# Minibinder substitutions against a Cuscuta expansin-like protein

The target is an expansin-like EG45 domain-containing protein from Cuscuta.

Target sequence: MAFARCIIFFMSFLFNFCSSHNANATLNGFSPAIATWYGPPDGHGTDTGACGYGNVSLPPYNSMVSAGNQALYKSGKGCGECYKVKCTENPICSRKSIKVYITDECPGACNNEPVWFDMGGRAFGYMGKPGQADAMRNLGRVKIWYKSVSC

Starting binder: MANKYDAENFSEEQLERLFSLMAEELKKILSKEKLKNLEDVIESWKDASKEAPDSHALGLLFKALRKNGVTEMTIKEFKAVKDAFFDVADEILK

Folding the sequences together gives this model.
């Protein structure tokens, strides 16, 4: 039975093995999400975002911004929180993380996935290798890894 | 479905409590120089809440602050205002 496996999971020997299986694909504290982008291709995000921060091209945001679905936005409680994000599956991906601030809500269809970053176009482009920001944006929608970090 | 912190989800009496309590929290968080126009900030927040009742009340506060010259808040100040707002709003909406 599936629950018998879970009970065995808590034994010390199987705990280490089952802990790896129950990490839900968490690797070094990173978790999976979906990323898209909005606005102009090299845009800084929006000045009318739901967090009310205004011009996000200015410090501290410097255009490194994203809208978030409910898991990130948290009815406003997630505003201003920072995440490292990276893509790794496409050859265009730099595989290095960038840091983004949550500055807006991505409602509706963004909640069809557990975690969704709808990034400013500039920030999204930075997930690509140097010189490949436009090619990165042309992917449109990618799987990413994300991790909560200090701003 | 509206966000429970949208301005329209506070009654008139709850909004008056929200505005009053947050005025006191802002004095604790922001410098007197940044808040020299505090009465104008609160009035702008009231007006924005009437104009955009389906908008998040905290976002409307940040807009009111910018409209009244508070345009350079630090990360610590943004977080403190956010935290104070949710502490106050959650108590009001109980």
């Amino acid at each position: 039975m599936a629950f018998a496996r879970c009970i065995i999971f808590f034994m010390s020997f199987l705990f280490n093995f089952c802990s790896s299986h129950n990490a839900n694909a968490t690797l070094n504290g990173f978790s999976p999400a979906i990323a898209t982008w909005y606005g102009p291709p090299d845009g800084h995000g929006t000045d009318t975002g739901a967090c009310g921060y205004g011009n996000v091209s200015l410090p501290p945001y410097n255009s490194m911004v994203s809208a978030g679905n409910q898991a990130l936005y948290k009815s406003g409680k997630g505003c201003g929180e920072c995440y490292k994000v990276k893509c790794t599956e496409n050859p265009i991906c730099s595989r290095k993380s960038i840091k983004v601030y949550i500055t807006d809500e991505c409602p509706g269809a963004c909640n069809n996935e557990p975690v969704w970053f709808d990034m400013g176009g500039r920030a999204f482009g930075y997930m690509g290798k140097p010189g490949q920001a436009d090619a990165m944006r042309n992917l449109g929608r990618v799987k990413i890894w994300y991790k909560s970090v200090s701003c | 479905m509206a966000n429970k912190y949208d301005a329209e989800n506070f009654s008139e009496e709850q909004l008056e409590r929200l505005f009053s309590l947050m005025a006191e929290e802002l004095k604790k968080i922001l410098s007197k120089e940044k808040l020299k126009n505090l009465e104008d900030v609160i009035e702008s927040w009231k007006d924005a809440s009437k104009e955009a009742p389906d908008s998040h009340a905290l976002g409307l506060l940040f807009k009111a602050l910018r409209k009244n010259g508070v345009t350079e808040m630090t990360i610590k100040e943004f977080k403190a205002v956010k935290d104070a707002f949710f502490d106050v709003a959650d108590e009001i909406l109980k």

Every structure here, and every gain, loss or tie in binding, is computed rather than measured.

## Step 1: F62->M

For the F62->M variant, predicted affinity declines. In binder helix 3, F62 lies against target G52 and Y53, whereas methionine reaches only G52. Binder R66 picks up a contact with Y53, but this apparently does not replace the lost aromatic packing. F62 stays.

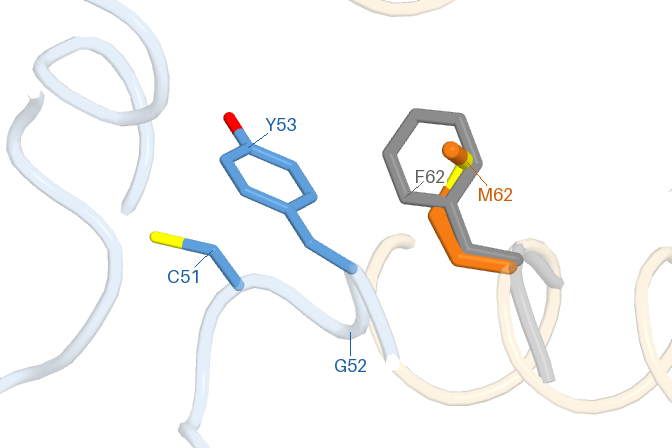
F62->M beside target C51, G52 and Y53, with the old side chain gray, the new one orange and target residues blue. Here and below, any dashes link polar atoms that lie close in one sampled model; the discussion ignores those that don't recur across predictions.

## Step 2: F78->I

When F78->I is introduced into the running best, predicted binding improves greatly. Both side chains pack against target Y53 from binder helix 4, so the contacts alone do not explain the gain. The smaller, branched isoleucine may fit more comfortably against the tyrosine ring. This variant becomes the running best.

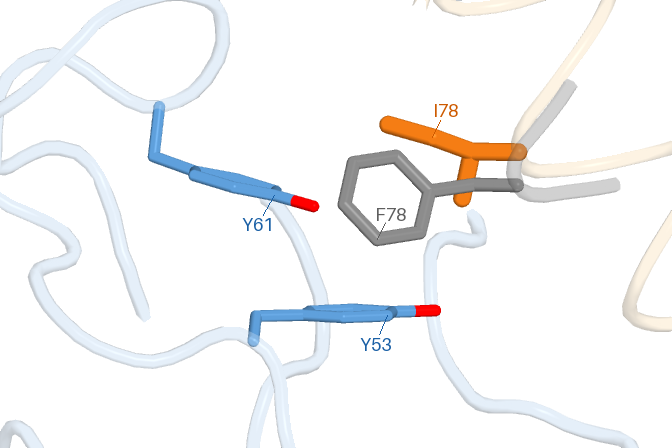
F78->I near target Y53 and Y61.

## Step 3: L58->Y

Taken alone, the L58->Y variant is predicted to bind less tightly than the running best. Leucine, in binder helix 3, has no consistent target contact. Tyrosine touches target C51, Y53 and C79 and hydrogen bonds to Y53, while binder R66 also meets Y53. The added contacts leave the decline unexplained, though the larger ring may crowd its present neighbors. L58 stays.

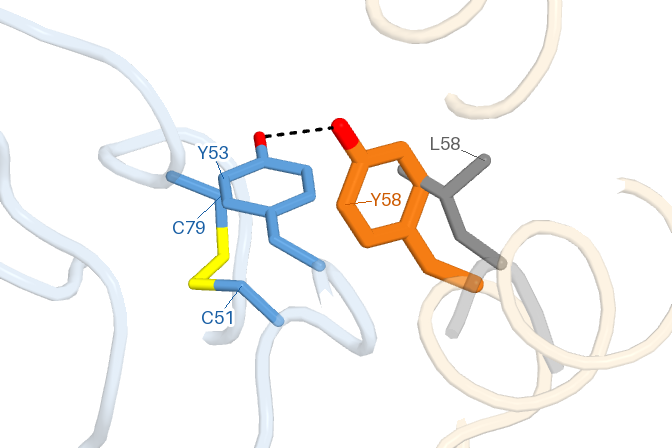
L58->Y near target C51, Y53 and C79.

## Step 4: Y5->M/F86->Y

With Y5->M/F86->Y, the binder is predicted to rank far below the running best. Binder loop residue Y5 normally rests on target S75, and F86 in helix 4 covers target G76 and K77. The variant has no reliable placement on the target. Either the lost ring at 5 or the added hydroxyl at 86 could be responsible, and neither is kept.

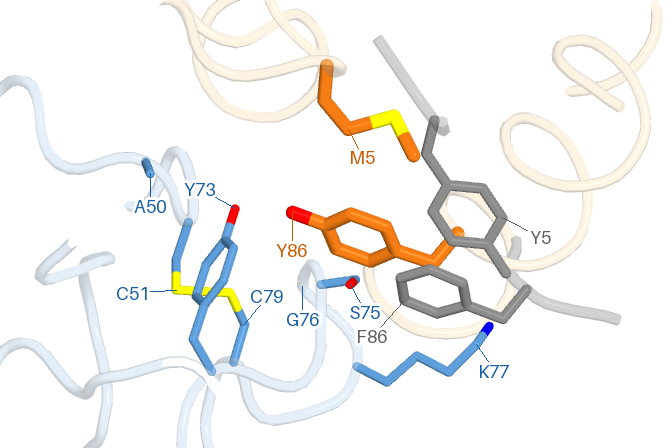
Y5->M/F86->Y with target residues including S75, G76 and K77.

## Step 5: K82->M

Against the target, K82->M makes for a much worse binder in the prediction. From binder helix 4, lysine hydrogen bonds to the backbone of target K77 and C79 and forms a salt bridge with target E81. Methionine has similar reach but no charged amine, which probably explains why the modelled complex becomes uncertain. K82 stays.

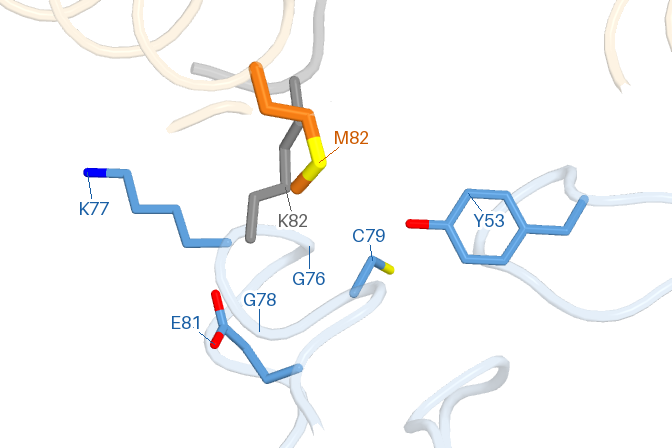
K82->M laid onto the earlier design's pose, near target K77, C79 and E81.

## Step 6: F62->M

For F62->M, now alongside I78, predicted affinity holds steady. Here phenylalanine touches only target Y53, while methionine reaches both G52 and Y53. Binder R66 gains contact with target Y53 and binder K82 with target K77, but binder N3 loses its hydrogen bond to the target S75 backbone. These changes may cancel, and the contrast with step 1 suggests that position 62 depends on its surroundings. The running best is unchanged.

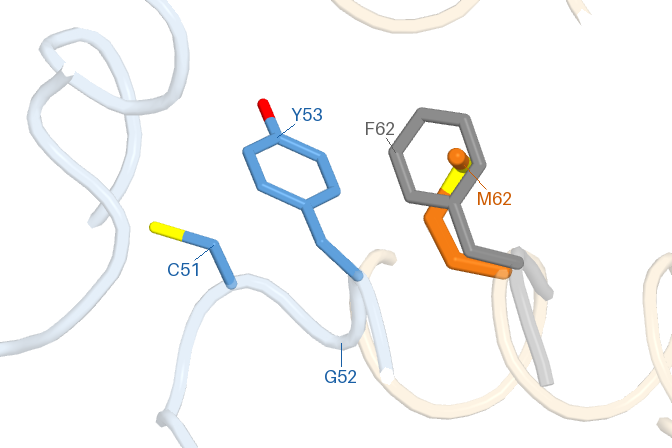
F62->M near target C51, G52 and Y53.

## Step 7: F86->L/D90->Y

When F86->L/D90->Y is introduced, predicted binding declines sharply. These helix 4 positions both engage target K77, binder F86 by packing on it and G76, and binder D90 through a salt bridge. The pair shrinks the packing surface and removes the charge, and no dependable pose emerges. Their effects cannot be separated here, and both are dropped.

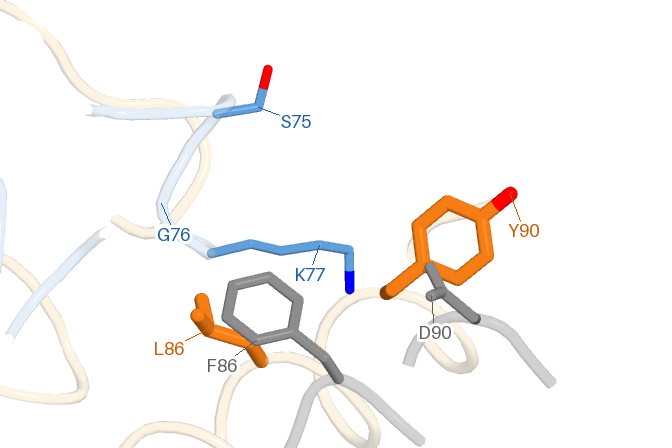
F86->L/D90->Y near target S75, G76 and K77.

## Step 8: R66->Y/K82->P

The R66->Y/K82->P variant may well bind far less tightly than the running best, according to the calculation. Binder R66, in helix 3, had hydrogen bonded to the target G52 backbone, and binder K82 had held target K77, C79 and E81. The variant's position on the target is unresolved. Losing the lysine may suffice, as in step 5, and proline could also distort helix 4. Neither is kept.

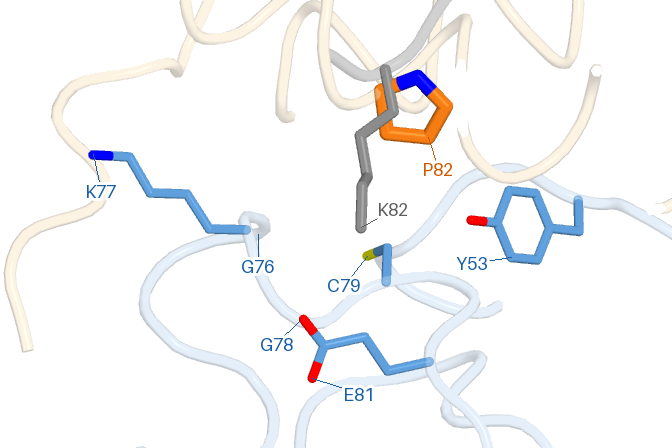
K82->P near target K77, C79 and E81.

## Step 9: D47->N/M73->K

With D47->N/M73->K, the binder is expected to rank far below the running best. Neither binder position, 47 in helix 2 or 73 in a loop, contacts the target consistently before or after. Yet binder N3 loses both its packing and its backbone hydrogen bond with target S75. An indirect effect through the binder's fold or charge is possible, but the contacts do not reveal the cause. Both are discarded.

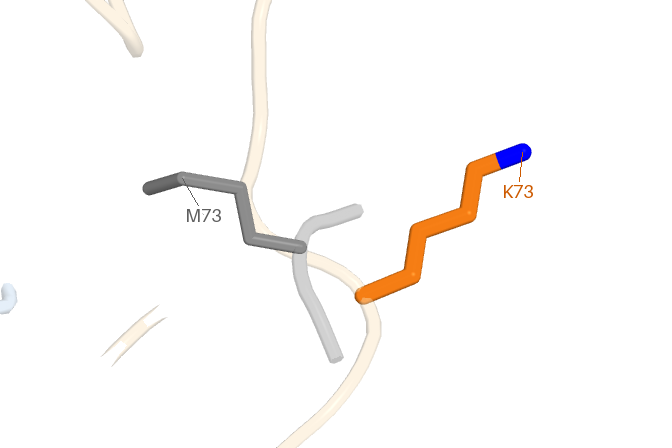
M73->K, with no target residue close enough to be drawn.

## Step 10: R66->K/F86->L

Against the target, R66->K/F86->L makes for a much poorer predicted binder. Lysine keeps the charge of binder R66 but may not reproduce its hydrogen bond to the target G52 backbone. Leucine remains hydrophobic but offers target G76 and K77 no flat ring. With no trustworthy pose, the loss cannot be assigned to either, and R66 and F86 stay.

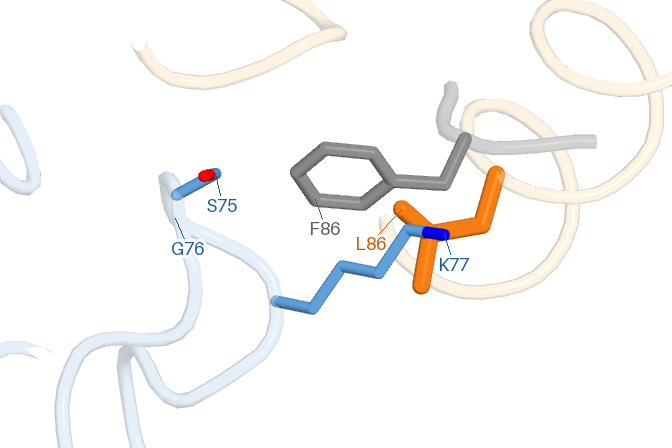
F86->L laid onto the earlier design's pose, near target S75, G76 and K77.

## Step 11: D90->G

For the D90->G variant, computed affinity falls steeply. Glycine removes the binder carboxylate that pairs with target K77 and may also loosen helix 4. The binder no longer settles into a clear pose, so D90 stays.

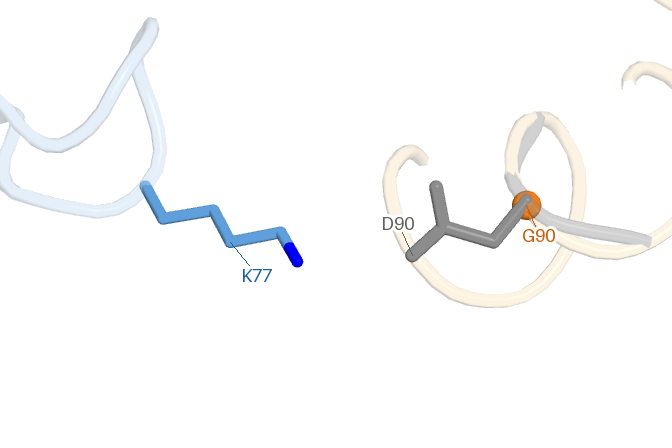
D90->G near target K77.

## Step 12: D90->Y

When D90->Y is introduced alone, predicted binding declines sharply. Tyrosine supplies bulk but no negative charge for target K77, and the pose is again uncertain. Since small and large replacements both fare badly, the lost salt bridge is the likeliest shared cause. D90 is retained.

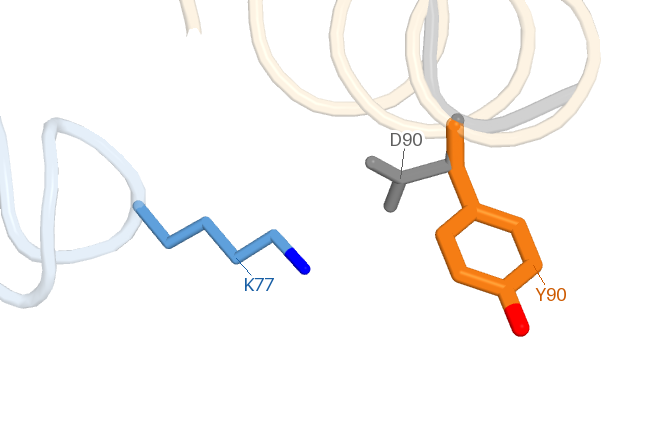
D90->Y laid onto the earlier design's pose, near target K77.

## Step 13: G59->L

Taken alone, the G59->L variant is predicted to bind far less tightly than the running best. Glycine in binder helix 3 just grazes target A50, C51 and G52. Leucine yields no credible complex, probably because the helix passes too close to this loop to admit a bulky side chain. G59 stays.

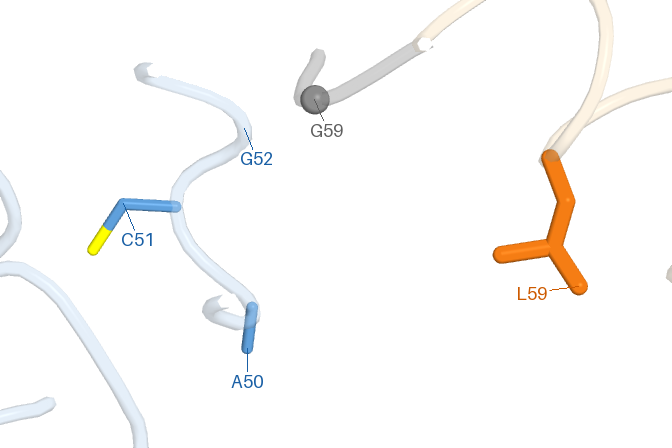
G59->L laid onto the earlier design's pose, near target A50, C51 and G52.

## Step 14: R66->H/D90->W

With R66->H/D90->W, the binder likely ranks far below the running best in predicted binding. Histidine may be too short for the hydrogen bond to the target G52 backbone, and tryptophan cannot form the salt bridge with target K77. No reliable pose remains. Replacing D90 is already costly alone, so this says little about binder position 66. Both are dropped.

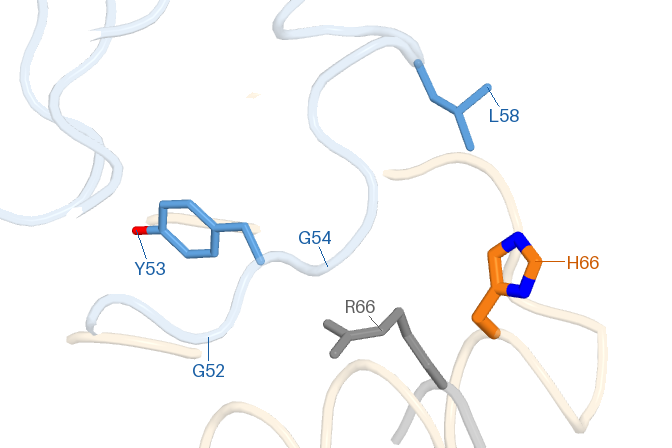
R66->H near target G52, Y53, G54 and L58.

## Step 15: Y5->V

Against the target, Y5->V makes for a much weaker binder in the model. The binder's tyrosine rests on target S75, which the short valine may be unable to reach. The variant cannot be placed with confidence, and Y5 stays.

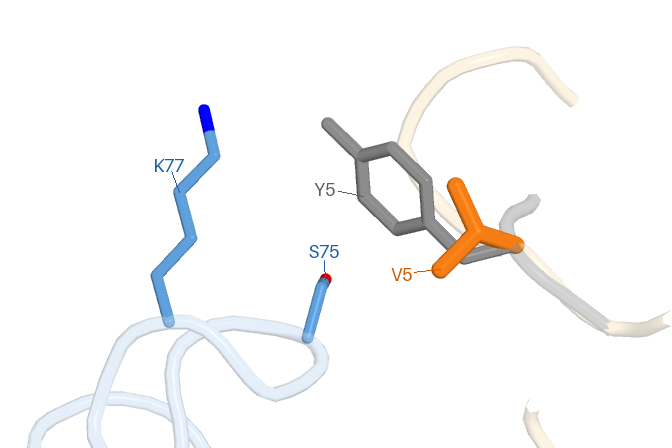
Y5->V laid onto the earlier design's pose, near target S75 and K77.

## Step 16: Y5->R

For the Y5->R variant, predicted affinity drops heavily. Arginine has length but no aromatic ring to lay on target S75, and it brings positive charge near target K77. The pose is again unresolved. Together with valine, this suggests that the tyrosine itself matters, perhaps for its broad ring. Y5 is retained.

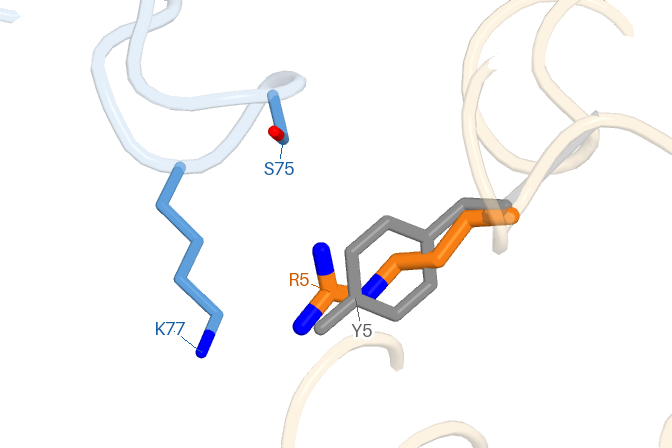
Y5->R laid onto the earlier design's pose, near target S75 and K77.

## Step 17: L58->Y/F62->M

When L58->Y/F62->M is introduced into the running best, predicted binding improves. Unlike leucine, binder Y58 hydrogen bonds to target Y53 and packs against Y53 and C79. Binder M62 adds target G52 to the Y53 contact that phenylalanine made. Elsewhere, binder H56, R66 and K82 gain packing on target G76, Y53 and K77, respectively.

On this same background, L58->Y alone is unfavorable and F62->M alone is neutral, so the gain belongs to the pair. They sit one helical turn apart, and flexible methionine may leave room for the tyrosine ring. Both are carried forward.

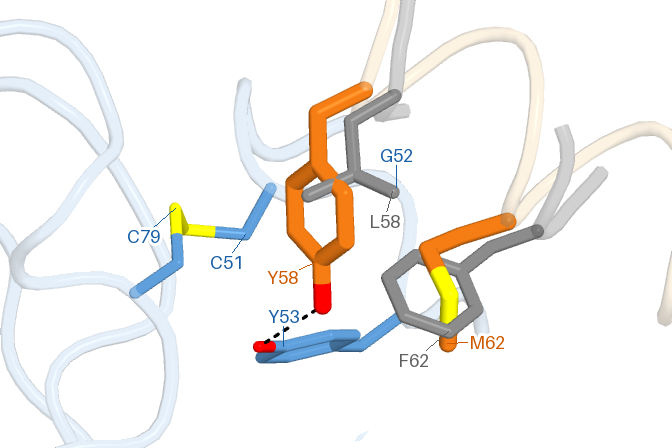
L58->Y/F62->M near target C51, G52, Y53 and C79.

## The final design

The best design carries L58->Y/F62->M/F78->I. It is predicted to bind far better than the start, with a confidently modelled interface.

Final binder: MANKYDAENFSEEQLERLFSLMAEELKKILSKEKLKNLEDVIESWKDASKEAPDSHAYGLLMKALRKNGVTEMTIKEIKAVKDAFFDVADEILK

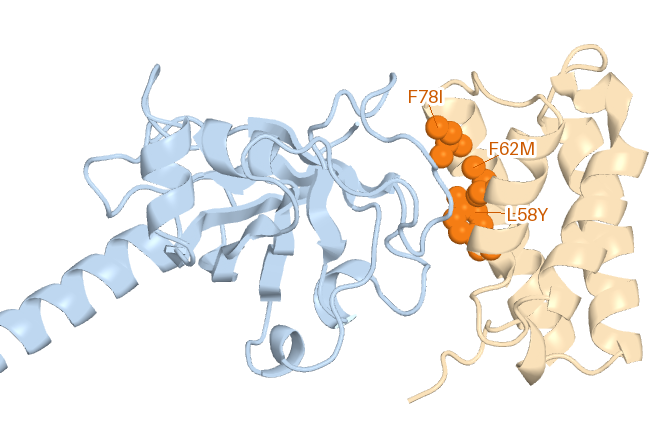
The final complex, with the target pale blue, the binder pale orange and side chains that differ from the start as orange spheres.

## What this target wants from a binder

Around target Y53, the predictions favor well-fitted packing over sheer bulk: isoleucine at binder 78, and tyrosine at binder 58 when paired with methionine at 62. Nearby, they favor glycine over leucine at binder 59, close to target A50, C51 and G52. Binder I75 and I78 add hydrophobic contact with target P60.

Along target S75 to E81, they favor lysine at binder 82 for the backbone hydrogen bonds and the E81 salt bridge, aspartate at 90 for target K77, and tyrosine at 5 against target S75 and K77. Binder N3 and H56 also hydrogen bond to the target S75 backbone. Keeping binder R66 on the target G52 backbone and binder F86 over target G76 and K77 looks prudent, although neither is ever changed alone.

The predictions argue against removing the charges at binder 82 or 90, replacing Y5, adding bulk at 59, or introducing Y58 while F62 remains. They also caution against assuming that binder positions without target contacts, such as 47 and 73, are free to change.